The target was a subtilisin inhibitor domain-containing protein from Nocardiopsis.

Target sequence: MRKRSLASALAAFALAGGLVPASAAPATAGAPDNIPKRPTAVLHFFRGDGQAALMGKASVARDYVGRLTCGPAGGDHPDAKEACKAIREASGRLEDIPPRKGTCTLEYRPVPMEVFGVWEGEAVHHARTFGNPCLVGVEAAGVFNF

Starting antibody Fv, numbered sequentially along each chain: VH: QVQLVQSGAEVKKPGSSVKVSCKASGYTISDDAIHWVRQAPGQGLEWIGYIILMLNIIEYNQKFKDKATITADESTNTAYMELSSLRSEDTAVYYCARLDYGFDYWGQGTLVTVSS VL: DIQMTQSPSTLSASVGDRVTITCSASSSVKYIHWYQQKPGKAPKLLIYTTSKLESGVPARFSGSGSGTEFTLTISSLQPDDFATYYCHQGFRTPQTFGQGTKVEVK

Modelled complex:
């Protein structure tokens, strides 16, 4: 989970022999006819199979959880503004977001999650397994809690 | 304003294919998940799958994995769904929809009729 | 797969009636969405994340529930409310809808 290379995330985006930094072109001519200004960050969240993870098996199923946008804050996240603030305070590094206050049980019901997207021109790919659903709301300041 | 405009109705023979388009305006589709949903005559709604173009991620309902092919073109801001090997049970209205919490914007629907 | 079961399938009501539609999930989901559909038209989002009204939806619509049991309520039915209603979960792939509830004139 830790130390996944940006090359893996970039490989998911491009097979055409160009090494285009994600930061190079958010303002490109892909925005026709009075389209509102694009967010500076777009992050898509996925949830893996907690049952498979509990049994020590590789998960092949992946549920789409939702989208978070920042600059402006929006998307599917119920607390988009606070989520964006937490990510910004961690300089766009989702692994560095501290937990917020909250009390959860010690029950182990793993919730594997992945995030793909762009934060201020930089590709983001982060995978993380929370110990139970309550911890999704506490760890990483609830950024993963759609 | 956000709008999804689909291609017109199609009448097809069994065994042929059809490609339905969904052109977006008022936002850039590559940032979103664009979903496809069908409704057979007199029936409920069935989810087919989605594309997130910026990530090149495409996911299908297992039921439609060998039937539908979802693509998108950023330069024209248009999503597509192709249905192959058409059969009479593929007769339905096919919708594209944007996911933003729920499906907040829908195309007007494209009726595909498959008849001998 | 999570199956969504609506009750009733058909409901006859008069203008001014309080209408309640239930949606049961075969396993727990975090939230659901509700749609209204009129003949020949695309579905229209009414309520998202169980209880939040989509912009432009009248306050007579409300949603509630958690876990496996969810409810859509119309506090005082209006002529514009005769339609088919669907619940929807996007928590697990494949995303699924209830079979629909037709609200028709008594």
């Amino acid at each position: 989970m830790r130390k996944r290379s940006l090359a893996s995330a970039l490989a998911a985006f491009a097979l055409a022999g160009g090494l285009v930094p994600a930061s190079a072109a958010p303002a490109t001519a892909g925005a026709p006819d009075n389209i509102p200004k694009r967010p500076t960050a777009v992050l898509h969240f996925f949830r893996g199979d907690g049952q498979a993870a509990l049994m020590g098996k590789a998960s092949v199923a992946r549920d789409y959880v939702g989208r978070l946008t920042c600059g402006p804050a929006g998307g599917d996240h119920p607390d988009a503004k606070e989520a964006c603030k937490a990510i910004r305070e961690a300089s766009g590094r989702l692994e560095d977001i501290p937990p917020r206050k909250g009390t959860c049980t010690l029950e182990y019901r793993p919730v594997p999650m992945e995030v793909f997207g762009v934060w201020e021109g930089e590709a983001v790919h982060h995978a993380r397994t929370f110990g139970n659903p309550c911890l999704v709301g506490v760890e990483a300041a609830g950024v993963f809690n759609f | 304003q956000v709008q999804l405009v689909q291609s017109g109705a199609e009448v097809k023979k069994p065994g042929s294919s059809v490609k339905v388009s969904c052109k977006a305006s008022g936002y850039t589709i590559s940032d979103d998940a664009i979903h496809w949903v069908r409704q057979a005559p007199g029936q409920g709604l069935e989810w087919i799958g989605y594309i997130i173009l910026m990530l090149n991620i495409i996911e299908y309902n297992q039921k439609f994995k060998d039937k539908a092919t979802i693509t998108a073109d950023e330069s024209t801001n248009t999503a597509y769904m192709e249905l192959s090997s058409l059969r009479s049970e593929d007769t339905a209205v096919y919708y594209c929809a944007r996911l933003d919490y729920g499906f907040d914007y829908w195309g007007q629907g494209t009726l595909v009729t498959v008849s001998s | 797969d999570i199956q969504m079961t609506q009750s009733p399938s058909t409901l006859s009501a008069s203008v001014g009636d309080r209408v309640t539609i239930t949606c049961s999930a075969s396993s727990s989901v975090k939230y659901i969405h509700w749609y209204q559909q009129k003949p020949g038209k695309a579905p229209k989002l009414l309520i998202y994340t169980t209880s939040k009204l989509e912009s432009g939806v009248p306050a007579r619509f409300s949603g509630s529930g958690s876990g496996t049991e969810f409810t859509l309520t119309i506090s005082s039915l209006q002529p514009d409310d005769f339609a088919t209603y669907y619940c929807h979960q996007g928590f697990r792939t494949p995303q699924t809808f209830g079979q629909g509830t037709k609200v028709e004139v008594k």

All structures and binding changes here were predicted by computation, and none was confirmed by measurement.

## Heavy Y27F and I57V

Introduced into the starting binder, heavy Y27F and I57V gave a greatly improved predicted affinity. Position 27, in CDR-H1, only grazed target I35 with either ring. In CDR-H2, the shorter V57 gave up the contact I57 had made with target F46.

But look at the neighbours. The pose shifted, heavy L55 took over F46, and heavy M54 traded target V118 for F13 and H44. That repacking may explain the gain, though we could credit neither swap alone. This mutant became the reference, our best design so far.

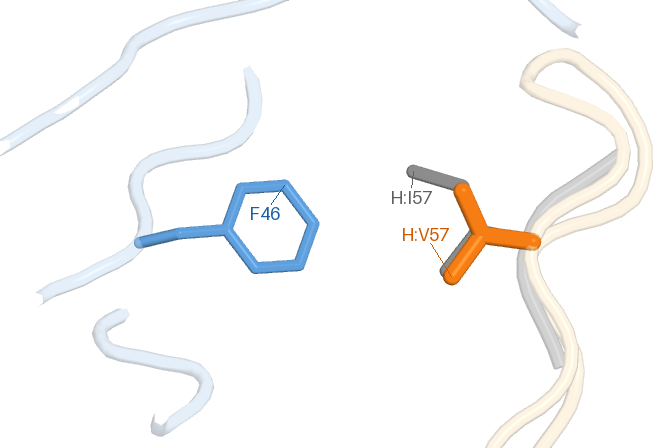
Heavy I57V beside target F46, with the old side chain gray, the new one orange and target residues blue. Each close-up shows one of several predicted models, with close polar atoms joined by dashes; the text goes by what most predictions agree on, which may be fewer bonds.

## Heavy Y50W and I52Y

In comparison to the reference, the binder carrying heavy Y50W and I52Y showed a large loss of predicted affinity. Both original CDR-H2 residues had rested against target Y64, and I52 against H44 too. The mutant could not be placed reliably, so crowding by the larger side chains was only a guess.

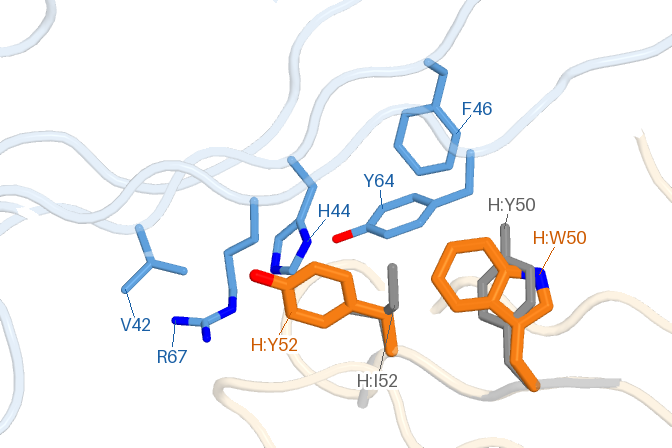
Heavy I52Y and Y50W laid onto the earlier pose, with target V42, H44, F46, Y64 and R67.

## Heavy Y101K and light F91Q

Set against the reference, the mutant with heavy Y101K and light F91Q was predicted to bind less well. In CDR-H3, K101 kept the packing and backbone hydrogen bond with target D76, but lost tyrosine's bonds to the D76 and H77 backbone. In CDR-L3, F91 had lain against target R47 and made a backbone hydrogen bond to it; Q91 merely brushed that area.

The shifted pose gained a salt bridge from heavy D100 to target R67, which apparently could not make up for removing the rings.

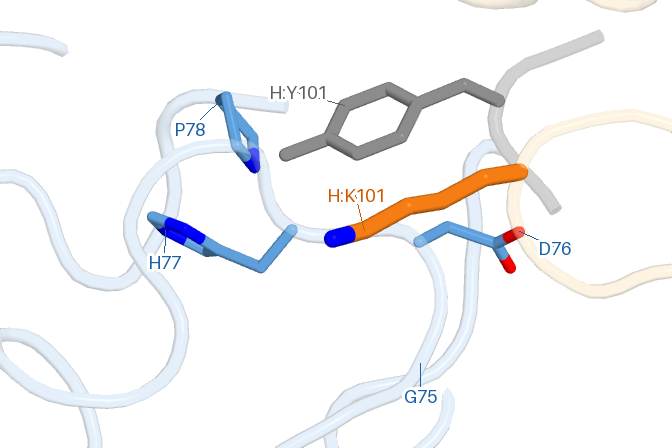
Heavy Y101K beside target G75, D76, H77 and P78.

## Heavy D31E and light F91Y

With heavy D31E and light F91Y, modelled affinity was badly compromised. These look like mild swaps, one extra methylene and one extra hydroxyl. But D31, in CDR-H1, had formed a salt bridge with target R38, touched V42 and made a backbone hydrogen bond to H44, while F91 had held R47. Either site might have needed an exact fit; no trustworthy pose emerged to tell us which.

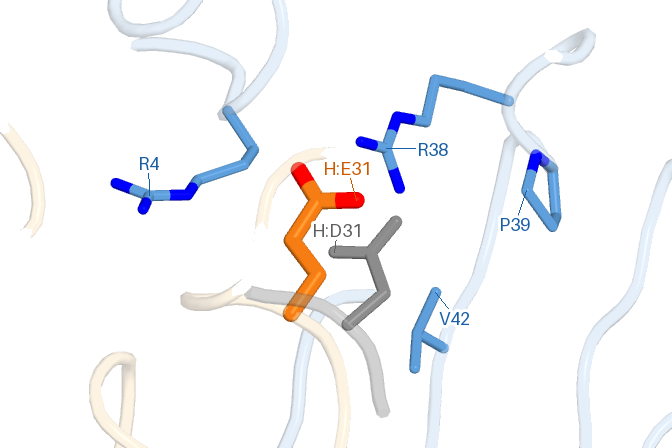
Heavy D31E beside target R4, R38, P39 and V42.

## Heavy D32E and N56R

The binder carrying heavy D32E and N56R fell far below the reference in predicted affinity. E32, in CDR-H1, preserved the salt bridge to target R67, and position 56, in CDR-H2, made no lasting contact before or after. As the pose moved, heavy M54 exchanged target F13 for V118, and heavy D100 reached R67. These contacts did not explain so large a drop.

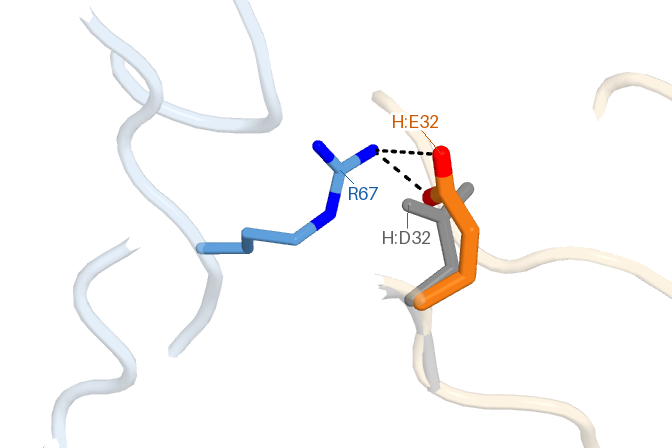
Heavy D32E beside target R67, with the old binder laid onto the new pose.

## Heavy Y50R and D100E

The mutant with heavy Y50R and D100E was computed to be far inferior to the reference. Y50 had offered target Y64 an aromatic partner, and D100, in CDR-H3, had sat near the like charge of target D76. So this pair removed a ring while keeping the negative charge. Without a dependable pose, we could not apportion the loss.

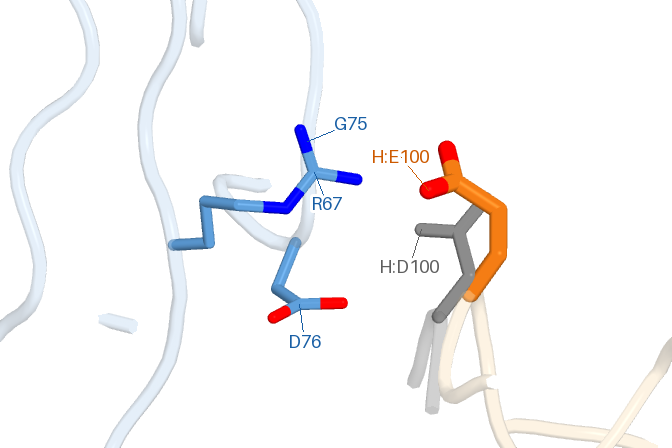
Heavy D100E laid onto the earlier pose, with target R67, G75 and D76.

## Heavy L55F and L99A

Introducing heavy L55F and L99A sharply lowered predicted affinity. L55 had nestled against target H44, F46 and F116, and L99, in CDR-H3, against Y64. Phenylalanine may have been too bulky, or alanine too short to reach, but the modelled complex was too uncertain to say.

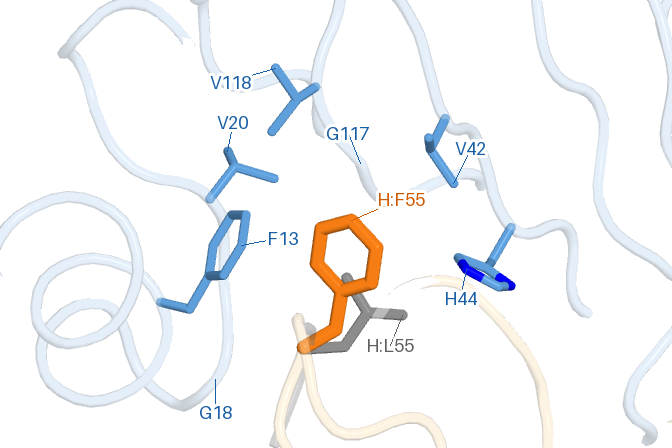
Heavy L55F laid onto the earlier pose, with target F13, G18, V20, V42, H44, G117 and V118.

## Heavy I58T and Y101F

Compared with the reference, the binder carrying heavy I58T and Y101F showed a gain in predicted affinity. Position 58, in CDR-H2, had no stable target contact either way. F101 lost tyrosine's hydrogen bonds to the target backbone, yet kept its own backbone bond to D76 and spread its packing from D76 to H77 and P78. The pose shifted, and heavy M54 regained target V118.

The ring seemed to matter more than its hydroxyl, although I58T may have contributed. Both swaps went into the new reference.

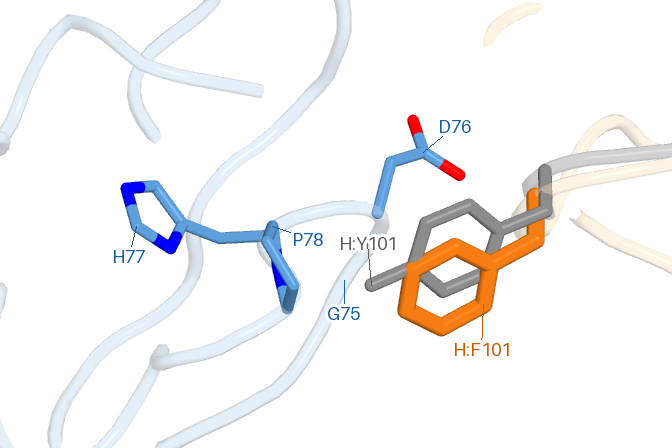
Heavy Y101F beside target G75, D76, H77 and P78.

## Heavy F27Y and T28S

The mutant with heavy F27Y and T28S was predicted to bind far worse than the reference. Neither ring at 27 held the target steadily. Next door, T28 had leaned on target R38, whereas S28, lacking the methyl, only skimmed R4 and R38. The pose shifted, and heavy framework E74 lost its salt bridge to R38.

A looser hold on that arginine was a plausible cause. But remember that tyrosine at 27 had also been in the lower-ranked starting design.

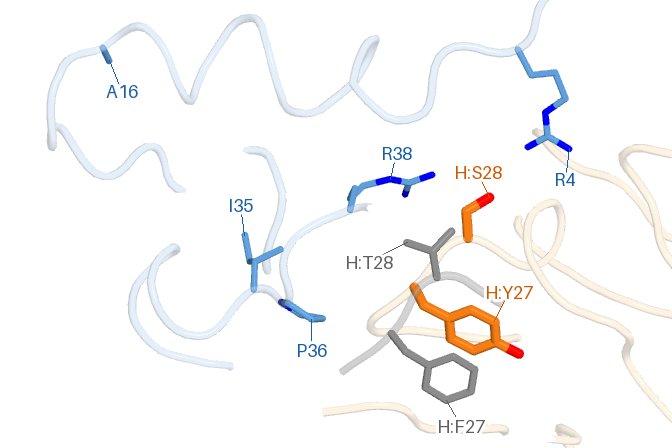
Heavy T28S and F27Y beside target R4, A16, I35, P36 and R38.

## Heavy F101P

Introduced alone, heavy F101P compromised predicted affinity. Proline still touched target D76, but the contacts with H77 and P78 disappeared. So did the backbone hydrogen bond to D76, as we might expect of a residue with no amide hydrogen. Heavy D100 again bridged to target R67, and again this was not enough.

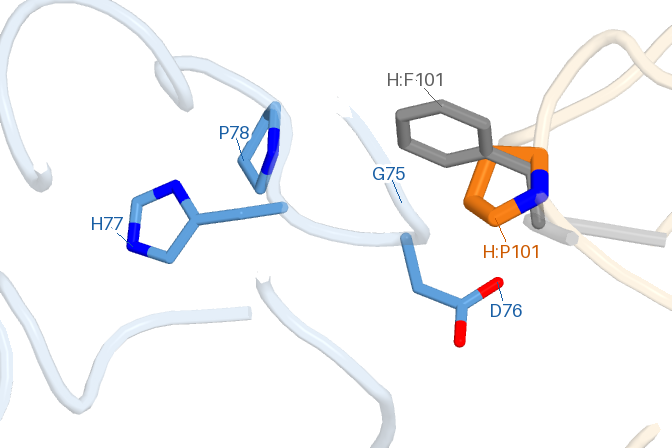
Heavy F101P beside target G75, D76, H77 and P78.

## Heavy D31E and Y50V

Relative to the reference, heavy D31E with Y50V brought a steep loss of computed affinity, and no convincing pose. The longer acid may have disturbed the fit at target R38, V42 and H44, or valine may have left Y64 uncovered. Both positions had featured in earlier losses, but never alone.

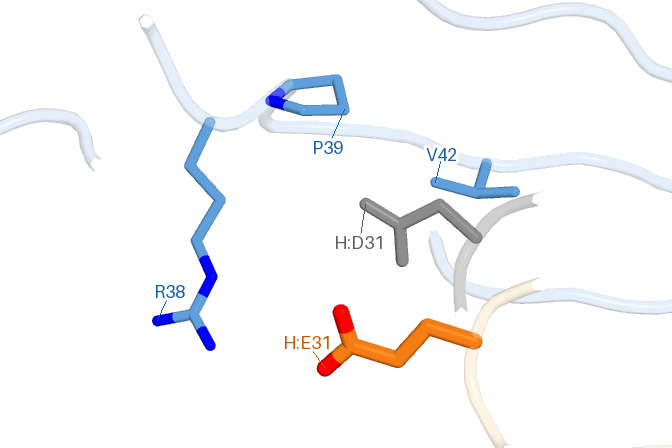
Heavy D31E beside target R38, P39 and V42.

## Heavy L99D and light F91V

The mutant with heavy L99D and light F91V was far inferior in predicted binding. Aspartate replaced a greasy contact on target Y64 with a charge, possibly repelled by target D76, while valine removed the ring that had faced target R47. With the pose unresolved, both explanations stayed tentative.

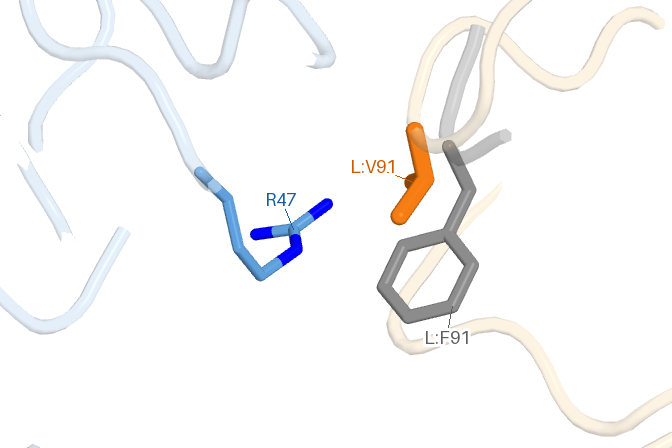
Light F91V beside target R47.

## Heavy L99Q

On its own, heavy L99Q improved predicted affinity. Like leucine, glutamine lay against target Y64, but in the shifted pose it also touched D76 and hydrogen-bonded to it. The site appeared to suit a side chain long enough to cover the ring, with a neutral polar tip for the acid. Alanine and aspartate had offered no such combination. This mutant became the reference.

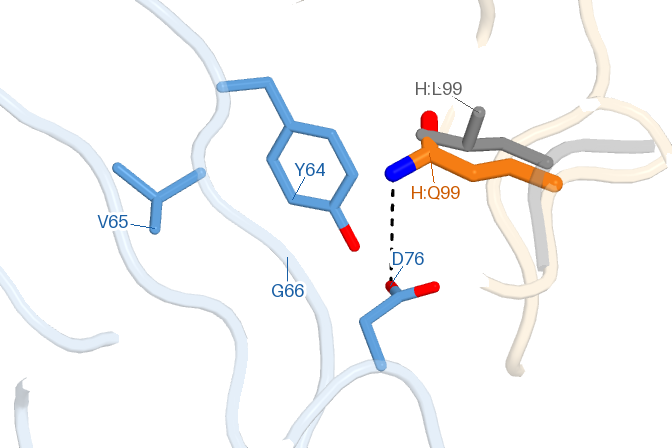
Heavy L99Q beside target Y64, V65, G66 and D76.

## Heavy L55Y and E59L

Against that reference, the binder carrying heavy L55Y and E59L showed a large loss of predicted affinity. Y55 kept target F116 and gained packing and a hydrogen bond at the G117 backbone, but abandoned H44 and F46. In the shifted pose, heavy I52 picked up F46. Further along CDR-H2, E59 had by now no steady contact, and L59 just brushed target R62. As with phenylalanine, a ring at 55 may have fitted poorly, though neither was tried alone.

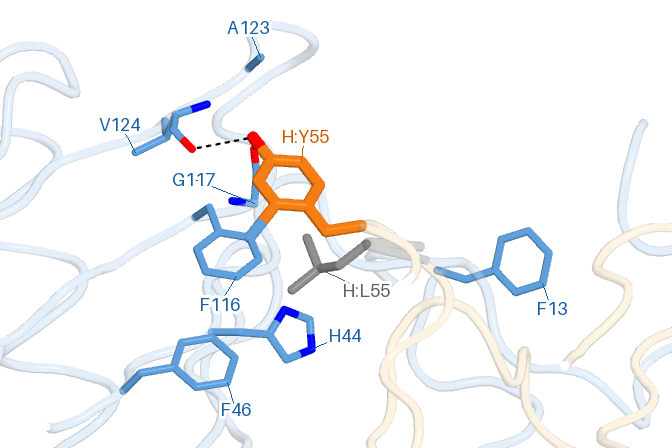
Heavy L55Y beside target F13, H44, F46, F116, G117, A123 and V124.

## The resulting design

The best design carried heavy Y27F, I57V, I58T, L99Q and Y101F. It had a confidently modelled interface and was predicted to bind far better than the start.

Final sequence: VH: QVQLVQSGAEVKKPGSSVKVSCKASGFTISDDAIHWVRQAPGQGLEWIGYIILMLNVTEYNQKFKDKATITADESTNTAYMELSSLRSEDTAVYYCARQDFGFDYWGQGTLVTVSS VL: DIQMTQSPSTLSASVGDRVTITCSASSSVKYIHWYQQKPGKAPKLLIYTTSKLESGVPARFSGSGSGTEFTLTISSLQPDDFATYYCHQGFRTPQTFGQGTKVEVK

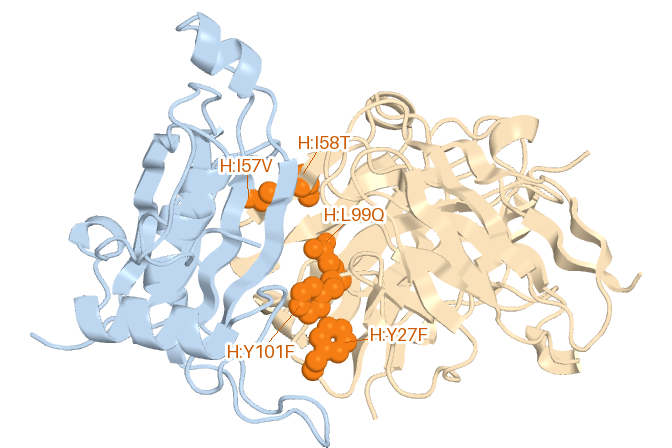
The whole final complex, with the target pale blue, the binder pale orange and side chains that differ from the start as orange spheres.

So what did this target want? On its strands, the predictions favored hydrophobic packing: heavy A33, Y50 and I52 against Y64, and heavy M54 and L55 across V42, H44, F46 and F116. At its D76 to P78 loop, they favored a neutral amide at heavy 99, and a ring with a free backbone amide at heavy 101.

The favored design also met target R38 with the acids heavy D31 and E74, and R67 with heavy D32. Light F91 covered target R47, light R92 and T93 held D63, and light K30 engaged N145 and F146.

The predictions argued against proline at heavy 101. Less firmly, since these swaps came in pairs, they argued against lengthening heavy D31 or D32, putting rings at heavy 52 or 55, shrinking heavy T28 or residue 99, and replacing heavy Y50 or light F91.